# Nanobody substitutions against dihydroneopterin aldolase

The target was dihydroneopterin aldolase from an unclassified member of the Methanosarcinaceae; the sequence used may be one domain of the protein. The site was a stretch of β-sheet and the helices beside it.

Target sequence: MSPESLSDRDRALFEAGIKLGTLYHQFVGTPVNLKTAAAVETAMAQSISVQPFAESVSVHLDRDMIGNELDRTFGYTEVKGKMITAELKIRVGKCTVTAALALDGAMDYPLMKIIDISEE

Starting nanobody (VHH): QVQLVESGGGLVRPGGSLRLSCAASGSSFSTLLMGWYRQAPGKQRELVARIFPGGLATYADSVKGRFTISRDNAKNAVYLQMNSLKPEDTAVYYCNAEPVSGDDLDYWGQGTQVTVSS

Predicted starting complex, target first:
Amino acid sequence: MSPESLSDRDRALFEAGIKLGTLYHQFVGTPVNLKTAAAVETAMAQSISVQPFAESVSVHLDRDMIGNELDRTFGYTEVKGKMITAELKIRVGKCTVTAALALDGAMDYPLMKIIDISEE
Amino acid sequence: QVQLVESGGGLVRPGGSLRLSCAASGSSFSTLLMGWYRQAPGKQRELVARIFPGGLATYADSVKGRFTISRDNAKNAVYLQMNSLKPEDTAVYYCNAEPVSGDDLDYWGQGTQVTVSS
């Protein structure tokens, strides 16, 4: 199967994976504190939302984890994977994929997964 | 302005179930990050469950497997189904709405009392 024959579903799944990976790896390490967390959430969401196929992007940073990890001298920490919860809707043609990044409690791991695929 | 009104609280025996409802009015509900928080006497308010605009739900460890958060964007409503209730779940439960992005402040309901007692 050539790349030109990929279905809208195949392309939407690929885009969802790339955008979750981008959101994670571009923002882990970003300085953050309780005052700036909302602005960082907005930047994360908007940086993905401006890209092709992104229908919606929602991001939440865990304030308890941020607060508990603030440097005592400088009053900030860095965004870490376990702090991030994100929901992406990716649309290619008639296919919409909903993908998520969230801390999986059993694995203690910021897990990326597909949570819904809808075709019109 | 978003206004939130909780209902469905009450007294229930351990092991019982309750369903909380939160009716939202005002701005666009479908873009809001919705949640349930609770506060027991003498304790800090704590997150119970959160639900994203598209339905992604997250839960506090203490309620996983027993509580289910859901939303109905057509009715501008959020629900918390609470099963297998324990005395430790006794608290005032608050509906919360926060903008997914931006600097806007959260919106809070007035709360509904849940009491789990034999």
């Amino acid at each position: 199967m050539s790349p030109e024959s990929l279905s809208d579903r195949d392309r939407a799944l690929f885009e969802a994976g790339i955008k979750l990976g981008t959101l994670y790896h571009q923002f882990v390490g970003t300085p953050v504190n309780l005052k700036t967390a909302a602005a960082v959430e907005t930047a994360m969401a908007q940086s993905i939302s401006v890209q092709p196929f992104a229908e919606s992007v929602s991001v939440h940073l865990d304030r308890d984890m941020i607060g508990n990890e603030l440097d005592r001298t400088f009053g900030y920490t860095e965004v870490k994977g376990k702090m991030i919860t994100a929901e992406l809707k990716i649309r290619v043609g008639k296919c919409t994929v909903t993908a998520a990044l969230a801390l999986d409690g059993a694995m203690d791991y910021p897990l990326m997964k597909i949570i819904d695929i809808s075709e019109e | 302005q978003v206004q939130l009104v909780e209902s469905g609280g009450g007294l229930v025996r351990p092991g019982g179930s309750l369903r909380l409802s939160c009716a939202a009015s005002g701005s666009s509900f479908s873009t809001l990050l919705m949640g349930w928080y609770r506060q027991a006497p003498g304790k800090q308010r704590e997150l119970v469950a959160r639900i994203f605009p598209g339905g992604l739900a997250t839960y506090a460890d203490s309620v996983k497997g027993r509580f289910t958060i859901s939303r109905d964007n057509a009715k501008n409503a959020v629900y918390l189904q609470m099963n297998s209730l324990k005395p430790e779940d006794t608290a005032v439960y608050y509906c919360n709405a926060e903008p997914v992005s931006g600097d806007d402040l959260d919106y809070w309901g007035q709360g509904t009392q849940v009491t789990v007692s034999s």

All structures and outcomes here were computed, with each verdict resting on a predicted interface and none on an experiment. Numbering is sequential along each chain and follows no antibody scheme.

The starting nanobody bound mainly through CDR2 in the model. Its F52 lay across target S58, H60, T85 and E87, and the backbone of G54, G55 and L56 hydrogen-bonded to target E87. Nanobody L33 and R50 met target H60, and V100 rested on target S58.

Each round made one nanobody substitution in the baseline, meaning the best design so far, and was compared with it.

## Round 1: G54->N

G54->N in CDR2 ranked worse. The glycine had hydrogen-bonded to target E87 through its backbone, but the variant could not be placed reliably. A short polar side chain may have gained too little here to pay for shedding its water.

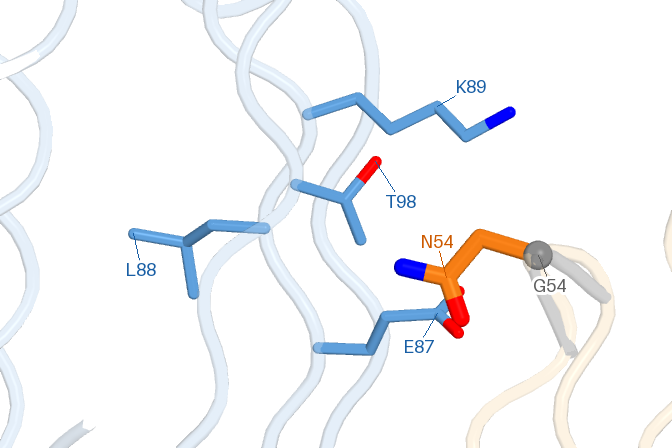
G54->N laid onto the baseline pose near target E87, K89 and T98, with the old side chain gray, the new one orange and target residues blue. Only one of the repeated predictions is pictured each time, with dashes for its possible hydrogen bonds; some don't hold up in repeat predictions, and the text doesn't count them.

## Round 2: F52->L

F52->L was predicted to diminish binding sharply. The CDR2 ring had covered target S58, H60, T85 and E87, and with leucine the binding mode became uncertain. Leucine is hydrophobic too, so the ring's size and flat face probably mattered.

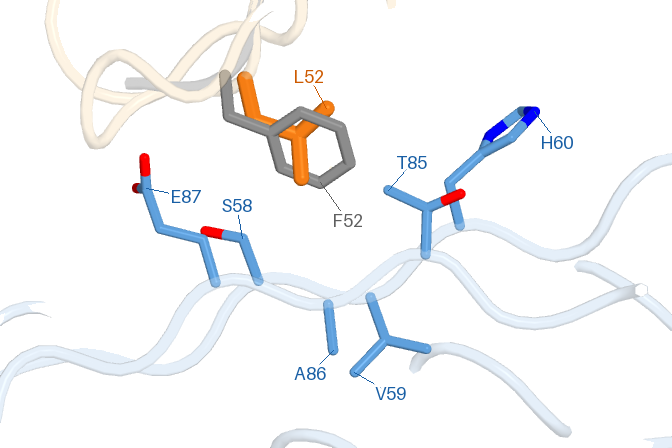
F52->L overlaid on the baseline pose, with target S58, H60, T85 and E87.

## Round 3: S28->T

S28->T left the ranking essentially unchanged. Neither residue at this CDR1 position kept contact with the target, so the added methyl group had nothing to engage.

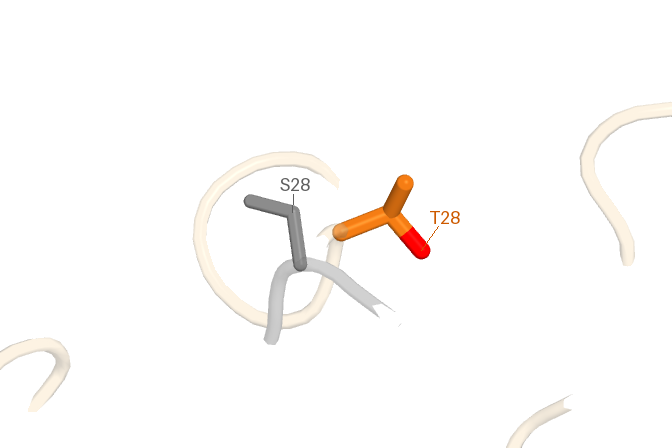
S28->T, with no target residue close enough to draw.

## Round 4: P53->N

P53->N ranked far worse. The CDR2 proline had only grazed target S58 and E87, yet the variant had no dependable placement. Such slight contacts do not explain the loss; proline's restricted backbone may have held the loop in shape.

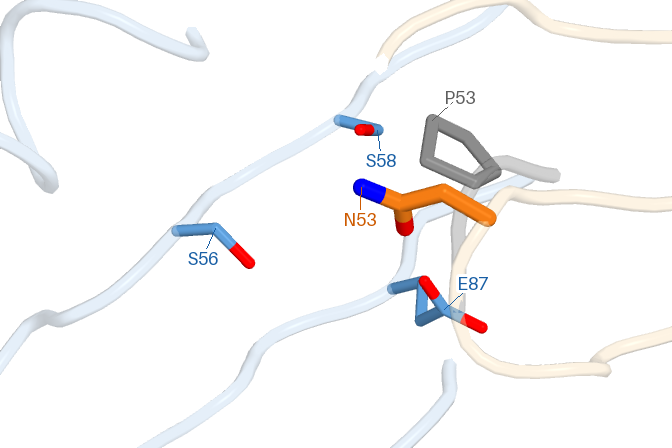
P53->N near target S56, S58 and E87.

## Round 5: F52->S

A large drop in predicted binding followed F52->S. The ring's contacts with target S58, H60, T85 and E87 gave way to an unresolved pose. Small, polar serine presumably could not cover that patch of sheet.

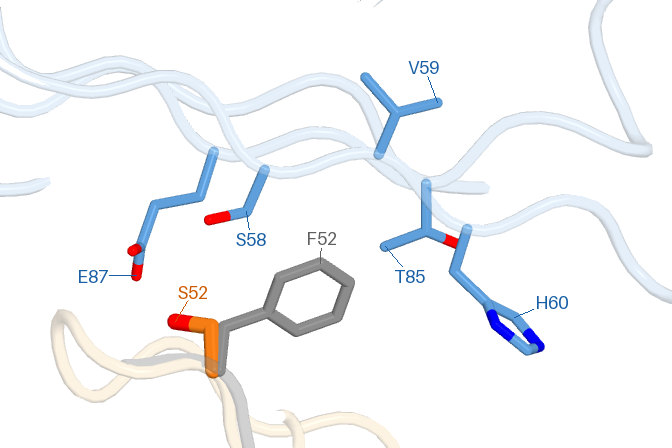
F52->S superposed on the baseline pose, with target S58, H60, T85 and E87.

## Round 6: G55->R

G55->R in CDR2 ranked worse. The glycine backbone had hydrogen-bonded to target E87, and the arginine variant was not placed with confidence, despite offering an opposite charge. The turn may have needed backbone angles that glycine adopts most easily.

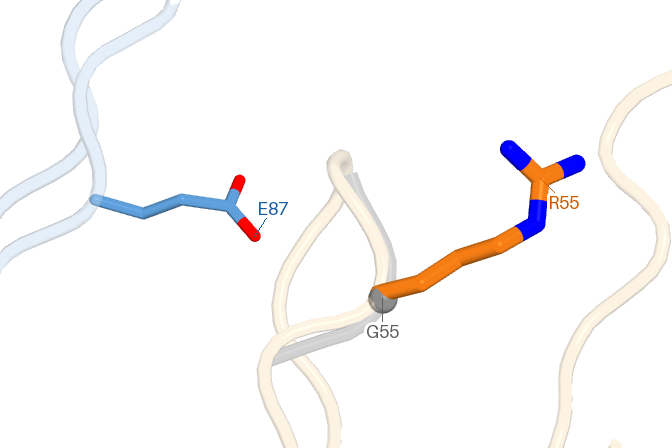
G55->R beside target E87.

## Round 7: G102->E

G102->E in CDR3 made little difference to predicted binding. Glycine had brushed target A38 and T42, while glutamate brushed only T42 and found no charged partner. Nanobody F52 also lost contact with target H60, at no evident cost.

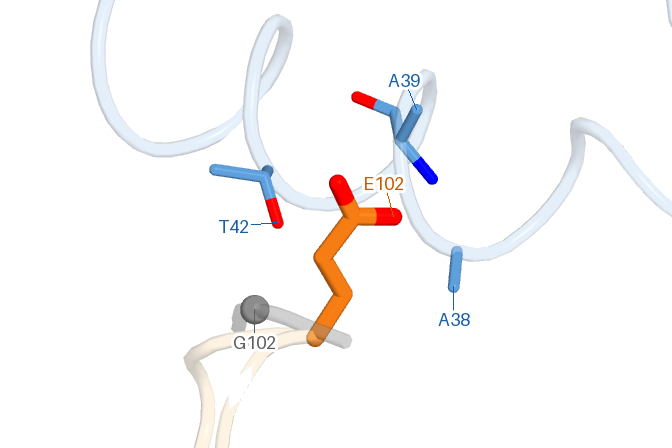
G102->E near target A38, A39 and T42.

## Round 8: L56->V

L56->V was predicted to diminish binding. This CDR2 leucine had lain against target E87, A100 and I115 while its backbone bonded to E87. No trustworthy pose emerged with valine, which is shorter and may have failed to reach the hydrophobic patch.

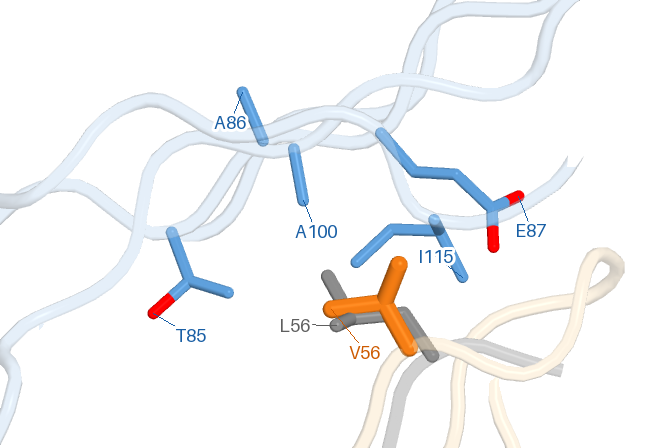
L56->V with target E87, A100 and I115.

## Round 9: P53->T

With P53->T the design ranked far worse. Proline's light contact with target S58 and E87 was again replaced by an uncertain placement. Threonine failing as asparagine had supported a role for proline in shaping CDR2.

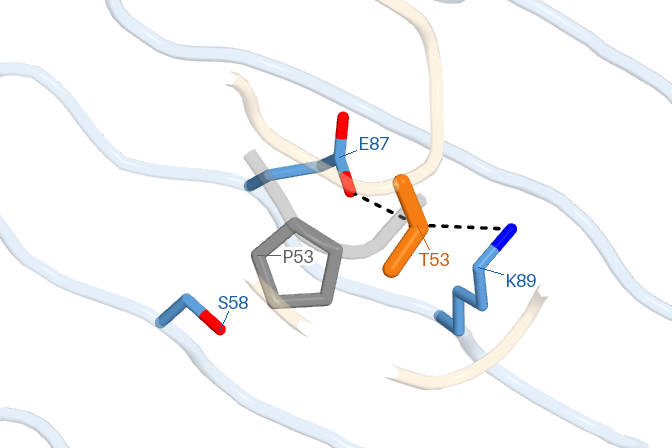
P53->T near target S58, E87 and K89.

## Round 10: G102->Y

G102->Y ranked about level with the baseline. Where glycine had skimmed target A38 and T42, tyrosine settled against A38 and A39, and nanobody F52 again lost target H60. Added contact on this helix brought no net benefit.

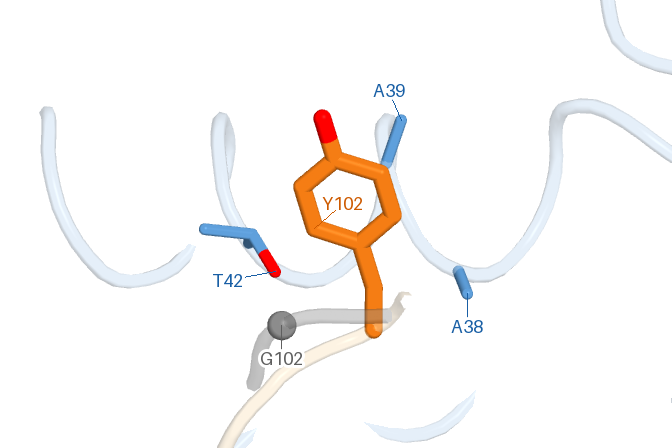
G102->Y with target A38, A39 and T42.

## Round 11: G55->Y

G55->Y was predicted to diminish binding severely. The baseline had a backbone hydrogen bond from here to target E87, whereas the variant's position was unresolved. As with arginine, a bulky residue seemed to suit the turn poorly.

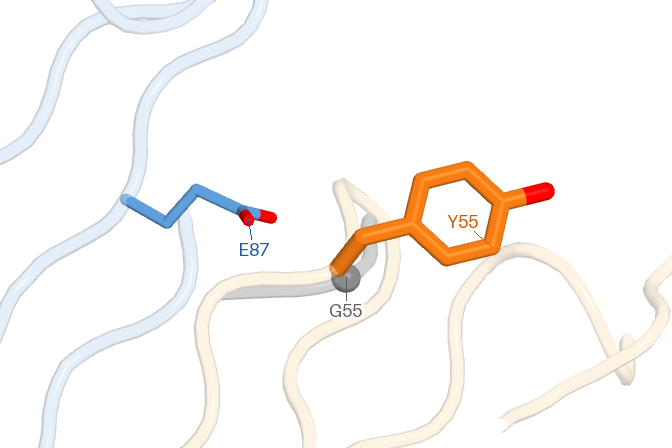
G55->Y beside target E87.

## Round 12: V100->A

V100->A in CDR3 was predicted to boost binding and became the baseline. Valine had rested on target S58, but alanine made no lasting contact, and nanobody F52 lost its contact with target H60. These losses do not explain the gain, though a smaller residue might have let CDR3 settle more comfortably.

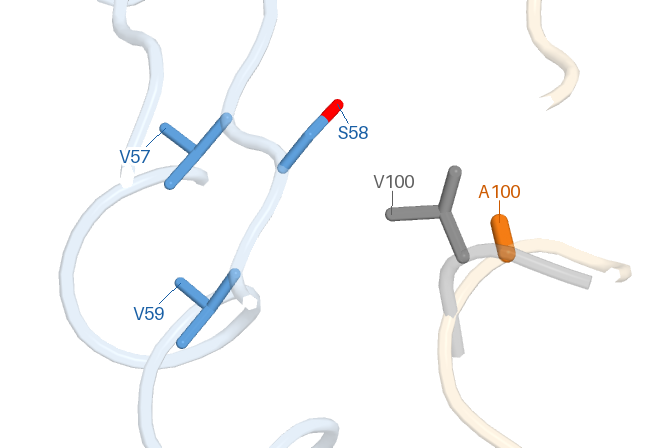
V100->A near target V57, S58 and V59.

## Round 13: F52->L

F52->L, repeated with V100->A in place, ranked far worse. The ring had still covered target S58, T85 and E87, and leucine again left the pose in doubt. The need for phenylalanine apparently did not depend on its touching target H60.

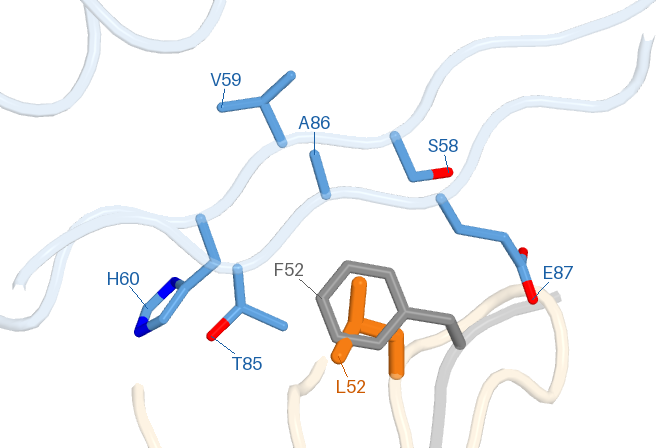
F52->L with target S58, H60, T85 and E87.

## Round 14: F52->G

Predicted binding fell steeply with F52->G. This removed the whole side chain that had lain on target S58, T85 and E87, and no reliable complex was modelled. Every smaller replacement had fared badly, suggesting that the ring anchored the loop on the sheet.

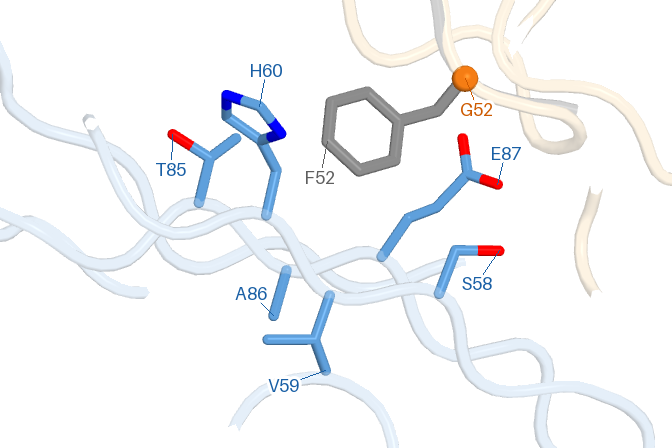
F52->G laid over the baseline pose, with target S58, H60, T85 and E87.

## Round 15: E98->K

E98->K in CDR3 ranked much like the baseline. Glutamate had made only glancing contact with target H60. Lysine formed a salt bridge with target E41 but also approached the positive target R63, so attraction and repulsion may have cancelled.

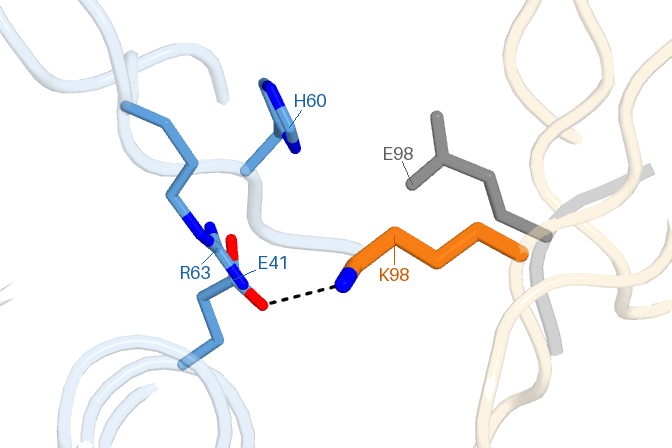
E98->K among target E41, H60 and R63.

## Round 16: R50->Q

R50->Q in CDR2 had no clear effect on predicted binding. Glutamine lay against target H60 and hydrogen-bonded to it, as arginine had, so the positive charge appeared dispensable. Nanobody E98 also came near the like-charged target E41.

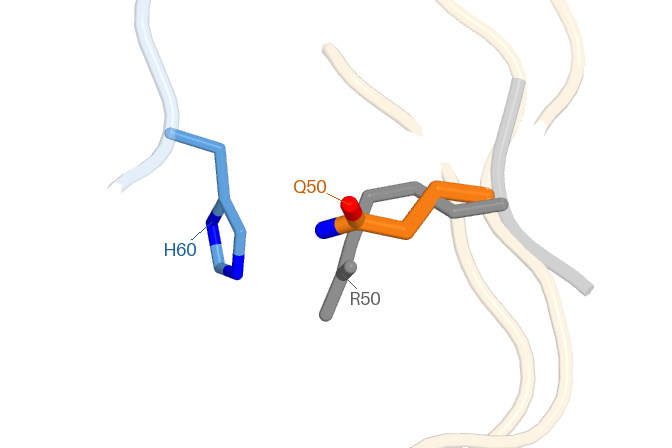
R50->Q beside target H60.

## Round 17: G55->M

G55->M ranked worse. Methionine kept glycine's backbone hydrogen bond to target E87, so the contacts do not account for the drop. Charged, aromatic and flexible nonpolar side chains had all done worse here, consistent with a turn that preferred glycine.

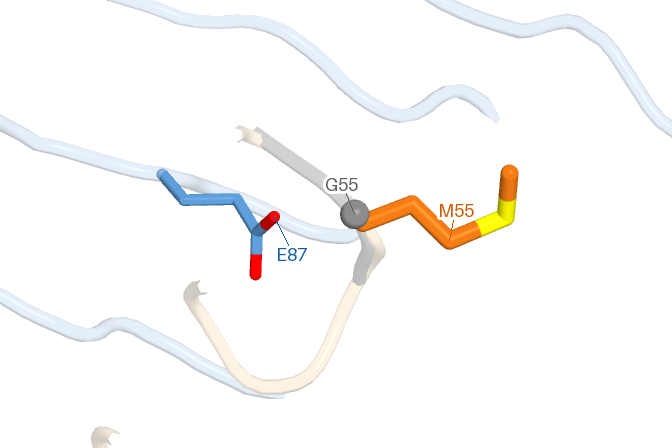
G55->M beside target E87.

## Round 18: E98->Y

E98->Y was predicted to boost binding greatly and joined V100->A in the baseline. Glutamate had hardly reached target H60, whereas tyrosine lay against target H60 and E41 and hydrogen-bonded to target E41 and R63. Its neutral hydroxyl can both donate and accept, which probably suited the opposite charges, while the ring added surface contact. Nanobody R50 lost its hydrogen bond to target H60, evidently an affordable loss.

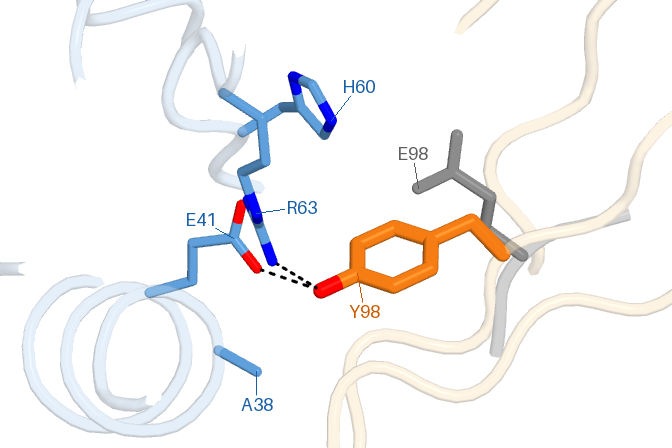
E98->Y with target A38, E41, H60 and R63.

## Round 19: G54->L

G54->L ranked better and was carried forward. Leucine preserved glycine's backbone hydrogen bond to target E87 and added contact with target E87, K89 and T98, probably through their nonpolar carbons. Position 54 could therefore take a side chain, and a hydrophobic one seemed more suitable than asparagine, although asparagine was tried on an earlier baseline.

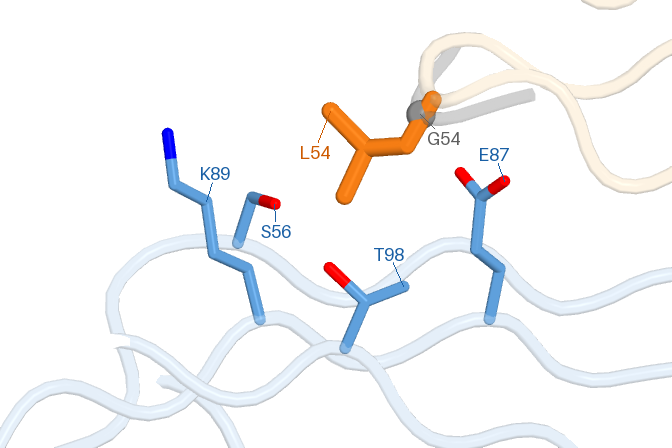
G54->L with target S56, E87, K89 and T98.

## The final design

The best design combined V100->A, E98->Y and G54->L. It ranked far better than the start, and its interface was predicted with confidence.

Final sequence: QVQLVESGGGLVRPGGSLRLSCAASGSSFSTLLMGWYRQAPGKQRELVARIFPLGLATYADSVKGRFTISRDNAKNAVYLQMNSLKPEDTAVYYCNAYPASGDDLDYWGQGTQVTVSS

In this complex nanobody F52 once more touched target H60, alongside L33, R50 and Y98. In CDR3, the G102 backbone hydrogen-bonded to target T42, and D104 formed a salt bridge with target R63.

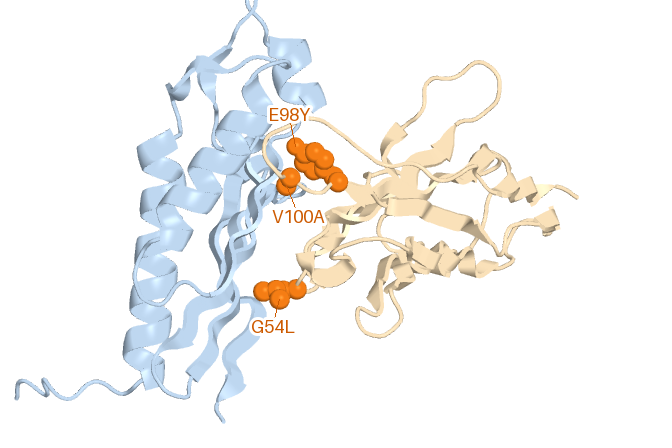
The whole final complex, with the target pale blue, the nanobody pale orange and the side chains that differ from the start as orange spheres.

## What the target wants from a binder

The predictions favored a CDR2 loop whose backbone at positions 54 to 56 hydrogen-bonded to target E87. Around it they favored the broad ring of F52 over target S58, H60, T85 and E87, proline at 53 and glycine at 55. Leucine was preferred at 54, against target K89 and T98, and at 56, reaching target A100.

In CDR3 they favored tyrosine at 98, a neutral, hydrogen-bonding aromatic beside target E41, H60 and R63, over either charge tried. They also favored alanine over valine at nanobody position 100. The substitutions tried at nanobody positions 28, 50 and 102 mattered little.

The changes to avoid, by these predictions, were shrinking F52 or L56, replacing P53, adding a side chain at 55 and putting asparagine at 54.